A helix-borne tryptophan, surrounded by charged side chains, marks this site on the target, a lysozyme inhibitor LprI N-terminal domain-containing protein from an unclassified Lysobacter. The binder is an antibody Fv. All structures and outcomes here are computed predictions, not laboratory measurements.

Target: MLLPILLAAATCGLPPDSNLDSVIAFGNSTSYPLGMKTCKQLFPEHSDAYDAALKEWKAANVDKVKAGRGIIAEEGRRTGVDTIGMIRDNQIWLDERLRAAPKEQQTNSCNQLLKEIRGDGDGDPASGSNG

Starting Fv: VH: EVQLQQSGPELVKPGASVKMSCKASGYTDYPGIMHWVKQKPGQGLEWIGYIIPEYGSSKYNEKFKGKATLTSDKSSSTAYMELSSLTSEDSAVYYCARILADNYWGQGTLVTVSA VL: DIVMTQSPATLSVTPGDRVSLSCRASQSVEFDLHWYRQKSHESPRLLIKYASTLQSGIPSRFSGSGSGSDFTLSINSVEPEDVGVYYCQNDEVNYITFGSGTKLEIK

A model of the two together, with the target as the first chain:
């Protein structure tokens, strides 16, 4: 959700094979910590829930994040572009938009982010969250 | 409360360079974006670019590539802009600003380029 | 690149008038359109975020409307302290664009 434009940009030049899940996981490893940090500042009463969800997500996704980072770094080496830095900077820009949003939208976005990190998506087979 | 304090006015000769500062205070500890904006006397606002002080990364409006250089000192919460090869077209007020997340503008730095 | 054109360039009014300032984007920006007022010798001040959200401390006589590519800032009864230049501003990821500006002055 917080990364749709970024993920599209990150995969634009990639082969159409099965590496998309790893690239998405890397993107999430960039956005989820920043988003949770912002959400803890906006809604400190939920800090324990945010920290727990992020910790579990990181533990479950170590291998995918590592693989995704490798794919993005290789594209950067091939093109001479700092692809890792661009993805990070785009997330900071999107986080600024969250901080600028009205309070109701901030509430909805932080609730949605927590659901996404936990894998609570309705009817999504990928939510077979084995961790 | 966030405050942006910019360095004082500069009177400079054509061909020289000038470096101005923007000191932020009252910030929480999060990565943020500092924008720079030009305004010639009696004219509109032109976006120059931004810097992300935490990482030193920046992006420029193409018009200002080669003219402006954005840097930062994270330890002093200060952003800098250097303008090079000054001409009369560079005479303007230059603002640092937080635009998206919070709307804070510095008071502006007047640069006057005169022979 | 998005270009934003404001009209009119200058608007001369009498206190009490209802006025409308136009901002047109060269392509749809959905609701990512914000309004500033700059008084003489001051920094710009944000009035309205996201087309229509009035900022704290801004008088209720100010309002914003529109979406996509056509936006309007309205002042329902102009007061002398409203003189200044009004700018619309669009933000895209990694880029900021300001409109051409509308100068509001009292006859």
């Amino acid at each position: 959700m917080l990364l749709p434009i970024l993920l599209a940009a990150a995969t634009c030049g990639l082969p159409p094979d099965s590496n998309l899940d790893s690239v998405i996981a890397f993107g999430n490893s960039t956005s989820y910590p920043l988003g949770m940090k912002t959400c803890k500042q906006l809604f400190p009463e939920h800090s324990d829930a945010y920290d727990a969800a992020l910790k579990e997500w990181k533990a479950a996704n170590v291998d995918k994040v590592k693989a995704g980072r490798g794919i993005i770094a290789e594209e950067g080496r091939r093109t001479g572009v700092d692809t890792i830095g661009m993805i990070r900077d785009n997330q900071i820009w999107l986080d600024e938009r969250l901080r600028a949003a009205p309070k109701e939208q901030q509430t909805n976005s932080c609730n949605q982010l927590l659901k996404e990190i936990r894998g609570d998506g309705d009817g999504d087979p990928a939510s077979g969250s084995n961790g | 409360e966030v405050q942006l304090q910019q360095s004082g006015p500069e009177l400079v000769k054509p061909g020289a360079s000038v470096k101005m500062s923007c000191k932020a205070s009252g910030y929480t500890d999060y990565p943020g974006i500092m924008h720079w904006v030009k305004q010639k006397p009696g004219q509109g606002l032109e976006w120059i670019g931004y810097i992300i002080p935490e990482y030193g990364s920046s992006k420029y409006n193409e018009k200002f590539k080669g003219k402006a250089t954005l840097t930062s000192d994270k330890s002093s919460s200060t952003a800098y802009m250097e303008l090079s090869s000054l001409t009369s077209e560079d005479s303007a007020v230059y603002y640092c600003a937080r635009i998206l997340a919070d709307n804070y503008w510095g008071q502006g730095t007047l640069v006057t380029v005169s022979a | 690149d998005i270009v934003m054109t404001q009209s009119p360039a200058t608007l001369s009014v009498t206190p009490g008038d209802r006025v409308s300032l136009s901002c047109r984007a060269s392509q749809s920006v959905e609701f990512d359109l914000h309004w500033y007022r700059q008084k003489s010798h001051e920094s710009p001040r944000l009035l309205i975020k996201y087309a229509s959200t009035l900022q704290s401390g801004i008088p209720s006589r100010f309002s914003g409307s529109g979406s996509g590519s056509d936006f309007t800032l309205s002042i329902n009864s102009v007061e002398p302290e409203d003189v200044g230049v009004y700018y619309c501003q669009n933000d895209e990821v990694n880029y900021i664009t300001f409109g051409s500006g509308t100068k509001l002055e009292i006859k």

HC and LC mark the binder's heavy and light chains, each numbered sequentially; unprefixed residues belong to the target. Each mutant is compared with the parent sequence, the best design so far.

What happens with HC Tyr50Arg, HC Leu100Arg and LC Lys49Arg?

Result: Predicted affinity decreases sharply. In the parent, HC Tyr50 (CDR-H2) and HC Leu100 (CDR-H3) rest against Trp93, while framework LC Lys49 hydrogen-bonds to the Ala100 backbone. The mutant cannot be placed reliably, so the idea that charged arginines suit this pocket poorly remains an inference.

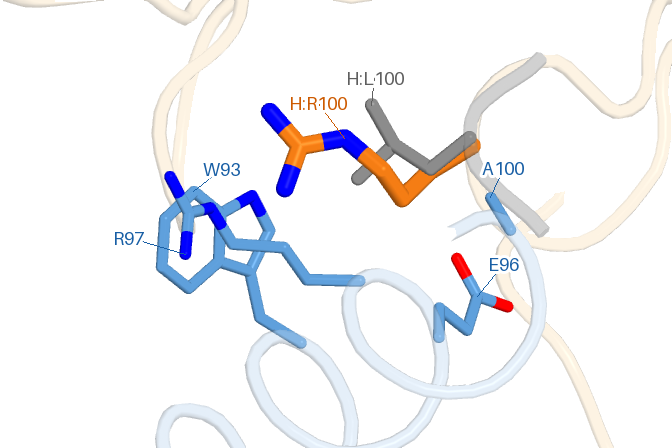
HC Leu100Arg near Trp93 and Glu96, with the old side chain gray, the new orange and target residues blue. Here and below, any dashes link polar atoms that lie close in one sampled model; the description keeps to bonds found in a majority of the models.

How do HC His35Met, LC Glu92Asp and LC Asn94Phe fare?

Result: The mutant is inferior by the score. HC Met35 leaves Trp93, and LC Asp92 loses a backbone hydrogen bond to it. In CDR-L3, LC Phe94 covers Asp89, Asn90 and Trp93 but cannot make asparagine's hydrogen bond to Asn90.

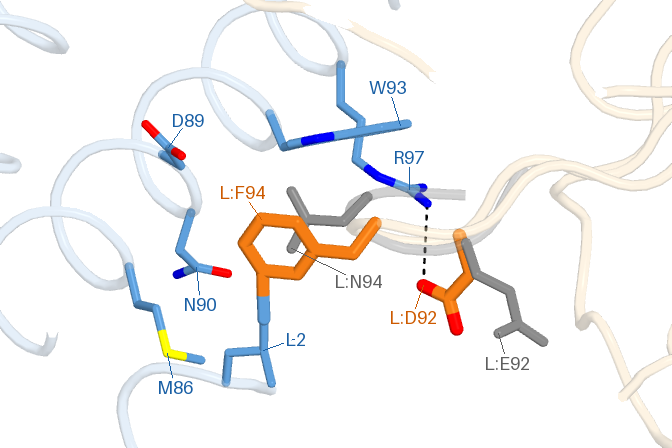
LC Asn94Phe and LC Glu92Asp near Asn90 and Trp93.

What about HC Tyr30Arg with LC Val93Ile?

Result: Predicted affinity increases, and both replacements carry forward. In CDR-H1, HC Arg30 lies against Arg99 as tyrosine did and adds a salt bridge to Glu96, which may outweigh the like-charge repulsion. LC residue 93 shifts its packing from Trp93 to Leu94.

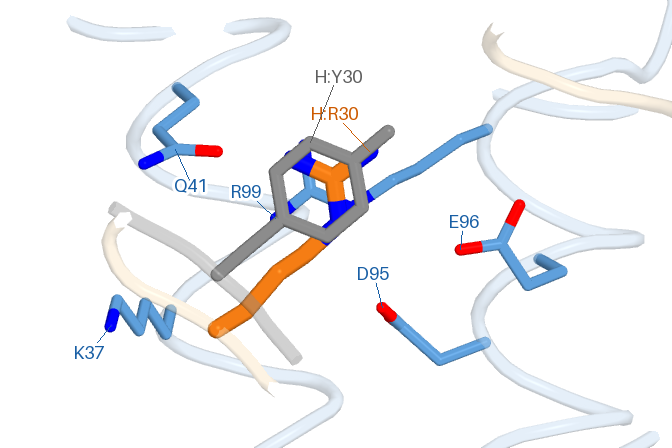
HC Tyr30Arg near Asp95, Glu96 and Arg99.

What follows from HC Gly32Leu, LC Val29Ile and LC Asp91Glu?

Result: This mutant is superior by the score and becomes the parent sequence. In CDR-L3, the longer LC Glu91 exchanges a salt bridge and backbone hydrogen bond with Arg97 for packing against Trp93. Neither CDR1 replacement makes lasting contact, so the interface does not clearly explain the gain.

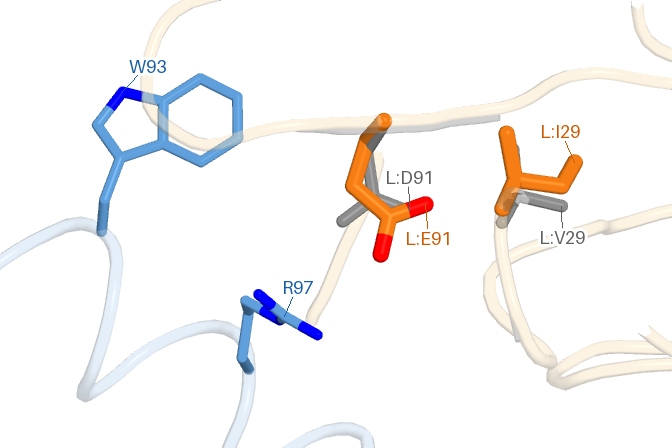
LC Asp91Glu and LC Val29Ile, with Trp93 and Arg97.

What do HC Tyr50Ile, HC Ala101Asn and LC Asn94Phe do?

Result: They are predicted to destabilize the complex greatly. HC Asn101 hydrogen-bonds to Glu96, but LC Phe94 again sacrifices the bond to Asn90. Although that phenylalanine reaches Trp93, HC Ile50, HC His35 and LC Ile96 no longer pack there, suggesting a disturbed pocket.

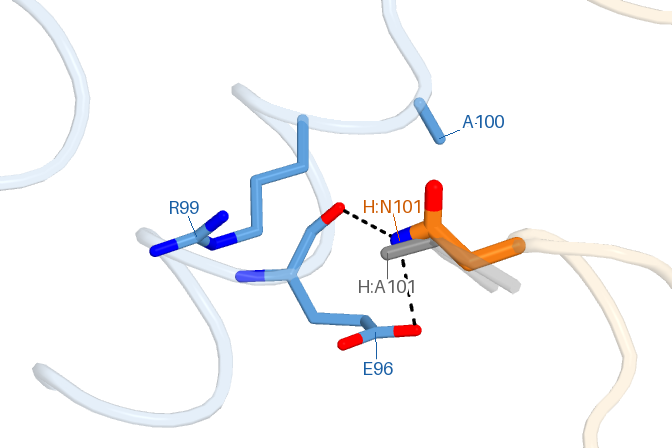
HC Ala101Asn near Glu96, Arg99 and Ala100.

And HC Ala101Val, LC Glu92Gln and LC Tyr95Gly?

Result: Predicted affinity is higher, and all three are kept. In CDR-H3, HC Val101 loses a backbone hydrogen bond but offers Glu96 and Arg99 more nonpolar surface. Both LC positions only graze Trp93 in the parent. Elsewhere, HC Arg30 gains hydrogen bonds to Thr38 and Gln41, perhaps offsetting the withdrawal of HC His35 and HC Tyr50 from Trp93.

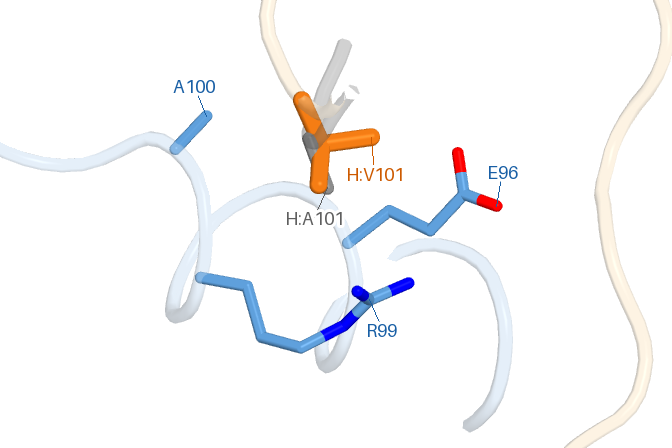
HC Ala101Val beside Glu96, Arg99 and Ala100.

How do HC Arg30Gly, LC Gln55Glu and LC Ile93Pro compare?

Result: A weaker binder is expected. Glycine removes arginine's hydrogen bonds and its salt bridge, by now with Asp95. This seems the likeliest cause, since LC residue 93, back against Trp93 in the parent, stays there and LC residue 55 remains outside the interface.

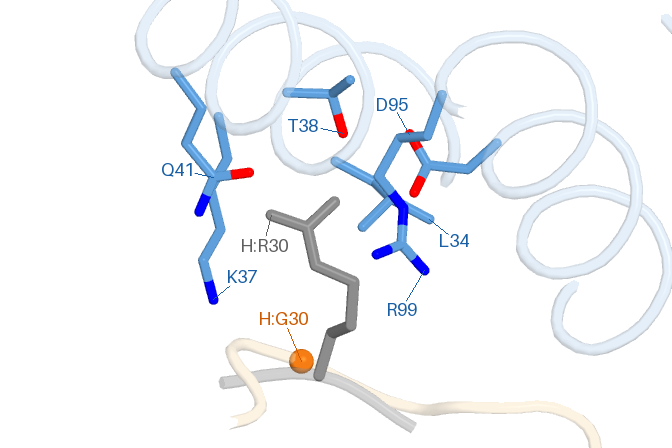
HC Arg30Gly with Thr38, Gln41 and Asp95.

What comes of HC Asp29Asn, HC Arg30Tyr and LC Asp32Glu?

Result: Predicted affinity is lower. Neutral HC Asn29 loses the Lys37 salt bridge and Gln41 hydrogen bond, while HC Tyr30 keeps only the packing against Arg99. LC Glu32 still pairs with Arg97, which points to the lost CDR-H1 charges.

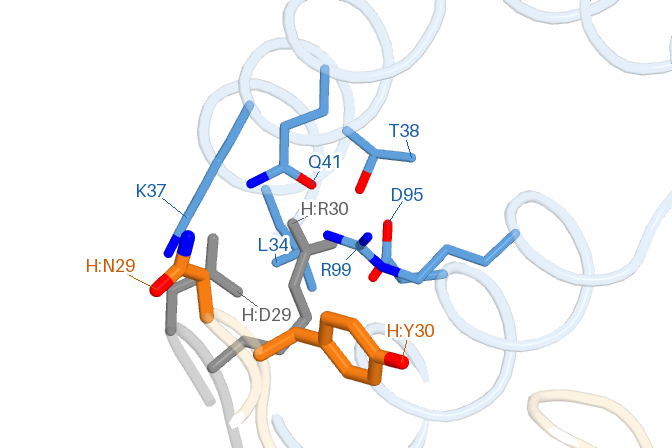
HC Arg30Tyr and HC Asp29Asn near Lys37, Gln41 and Arg99.

What if HC Arg30Gly accompanies LC Tyr50Leu?

Result: The mutant is far inferior by the score. Arginine's polar network disappears again, and in CDR-L2, leucine merely brushes Ala101 and Pro102, where the flat tyrosine ring rested. The steeper fall than with the earlier HC Gly30 mutant suggests that the ring matters.

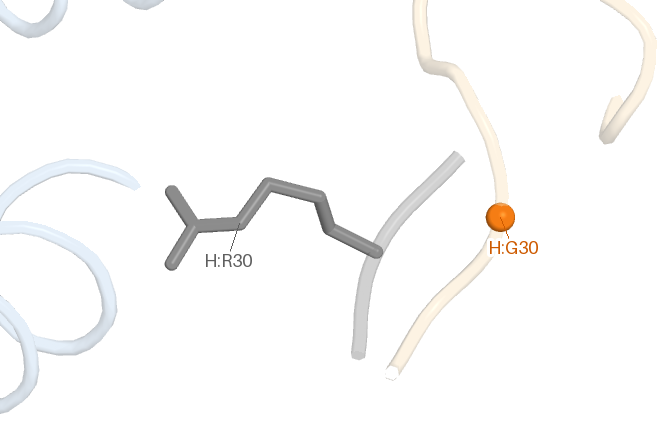
HC Arg30Gly, with the old binder overlaid on the new pose and no target residue near enough to draw.

What is the effect of HC Tyr55Trp and LC Asp32Leu?

Result: Predicted affinity is much lower. In CDR-H2, tryptophan preserves tyrosine's packing against Arg88 and Ile92. In CDR-L1, leucine cannot form aspartate's salt bridge to Arg97, plausibly the main cost, though LC Glu91 also loses a hydrogen bond to Trp93.

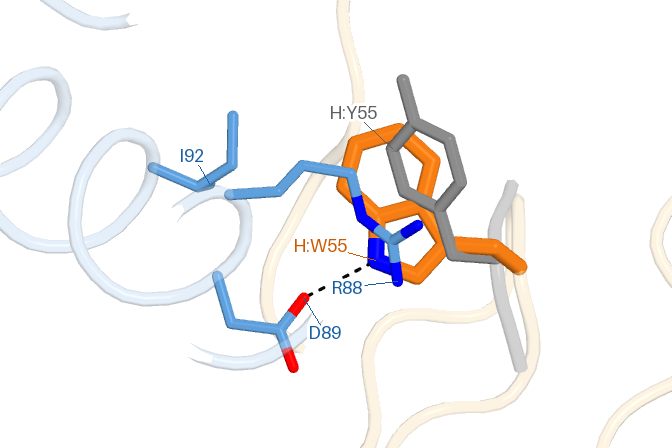
HC Tyr55Trp near Arg88, Asp89 and Ile92.

Where do HC Asp29Arg, HC Pro31Tyr and LC Ile93Ala lead?

Result: Together they are predicted to destabilize the complex. With its charge reversed, HC residue 29 leaves Lys37 and Gln41 for Asp95 and Glu96, and HC Arg30 loses its bonds to Thr38 and Gln41. The new salt bridges apparently fail to compensate. HC Tyr31 and LC Ala93 retain contact with Ile92 and Trp93, respectively.

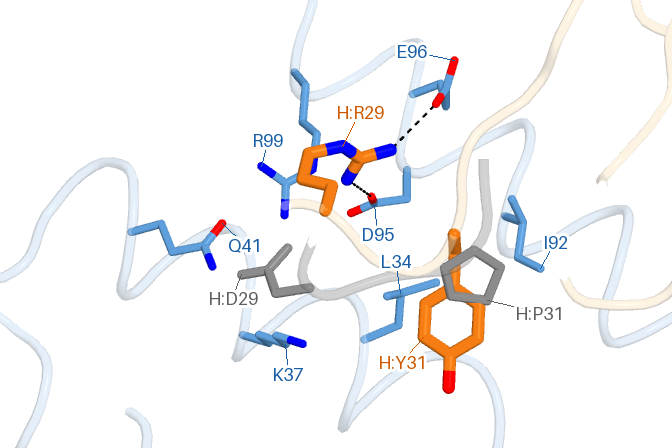
HC Asp29Arg and HC Pro31Tyr near Lys37, Ile92 and Asp95.

What happens with HC Leu32Gly, HC Tyr55Gly and HC Arg98Gly?

Result: This is expected to be a much weaker binder. HC residue 32 hardly meets the target either way, but the ring against Arg88 and Ile92 vanishes, as does the CDR-H3 salt bridge to Glu96. LC bonds to Arg97 and Ala100 also break. A new backbone bond from HC Gly55 to Asp89 seems small compensation, and the glycines may loosen the loops.

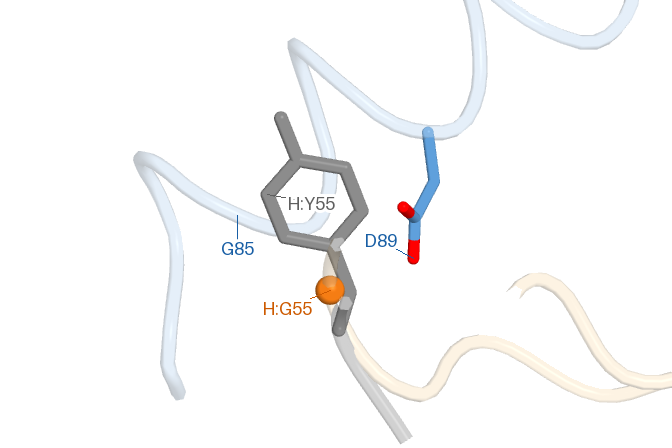
HC Tyr55Gly near Gly85 and Asp89, with the old binder overlaid on the new pose.

How about HC Ile33Leu, HC Ser57Asn and LC Ile93Tyr?

Result: Predicted affinity decreases steeply. HC Ile33 in CDR-H1 spans Ile92, Trp93 and Glu96; differently branched leucine keeps the backbone bond to Glu96 but packs only against Trp93. HC Asn57 still bonds to Asp89 but releases Arg88, while LC Tyr93 adds contact with Asn90. Poorer shape matching may be responsible.

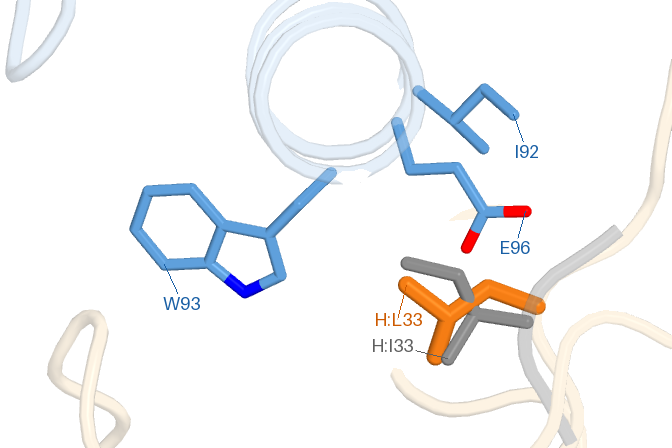
HC Ile33Leu with Ile92, Trp93 and Glu96.

What do HC Pro31Ile, HC Leu100Met and LC Ile93Met bring?

Result: By the score, the mutant is greatly inferior. HC Ile31 stays against Ile92, HC Met100 gains packing along Trp93, Glu96 and Arg97, and LC Met93 extends to Asn90. However, hydrogen bonds from HC Asp29 to Gln41 and HC Arg30 to Thr38 disappear. Proline's rigidity may support that loop, but the contacts only partly explain so large a drop.

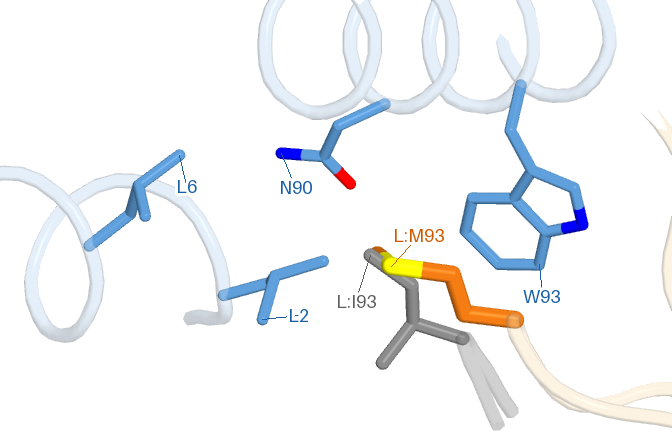
LC Ile93Met near Asn90 and Trp93.

The best design, far superior to the start by the score, combines HC Tyr30Arg, HC Gly32Leu, HC Ala101Val, LC Val29Ile, LC Asp91Glu, LC Glu92Gln, LC Val93Ile and LC Tyr95Gly.

Final Fv: VH: EVQLQQSGPELVKPGASVKMSCKASGYTDRPLIMHWVKQKPGQGLEWIGYIIPEYGSSKYNEKFKGKATLTSDKSSSTAYMELSSLTSEDSAVYYCARILVDNYWGQGTLVTVSA VL: DIVMTQSPATLSVTPGDRVSLSCRASQSIEFDLHWYRQKSHESPRLLIKYASTLQSGIPSRFSGSGSGSDFTLSINSVEPEDVGVYYCQNEQINGITFGSGTKLEIK

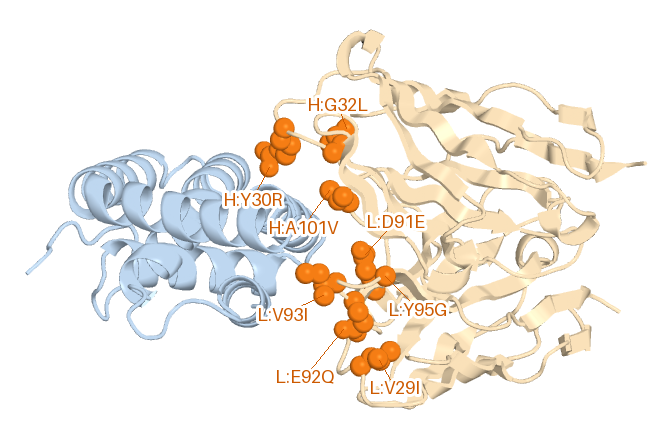
The final complex, with the target pale blue, the binder pale orange and side chains that differ from the start as orange spheres.

The predictions favor close packing around Ile92 and Trp93, supplied by HC Pro31, HC Ile33, LC Glu91 and LC Ile93. They also favor aromatic rings at HC 55, against Arg88 and Ile92, and at LC 50, against Ala101 and Pro102, with a compact nonpolar side chain at HC 101. Complementary charges border this core: HC Asp29 for Lys37, HC Arg98 for Glu96, an acid at LC 32 for Arg97, and HC Arg30 for Asp95, where it also reaches Thr38 and Gln41.

Because the replacements come in groups, individual preferences are inferred. On that basis, the predictions favor designs that avoid removing those charges, cutting contact residues down to glycine, crowding Trp93 with arginines, or buying extra packing at the expense of the polar bonds to Asn90, Thr38 and Gln41.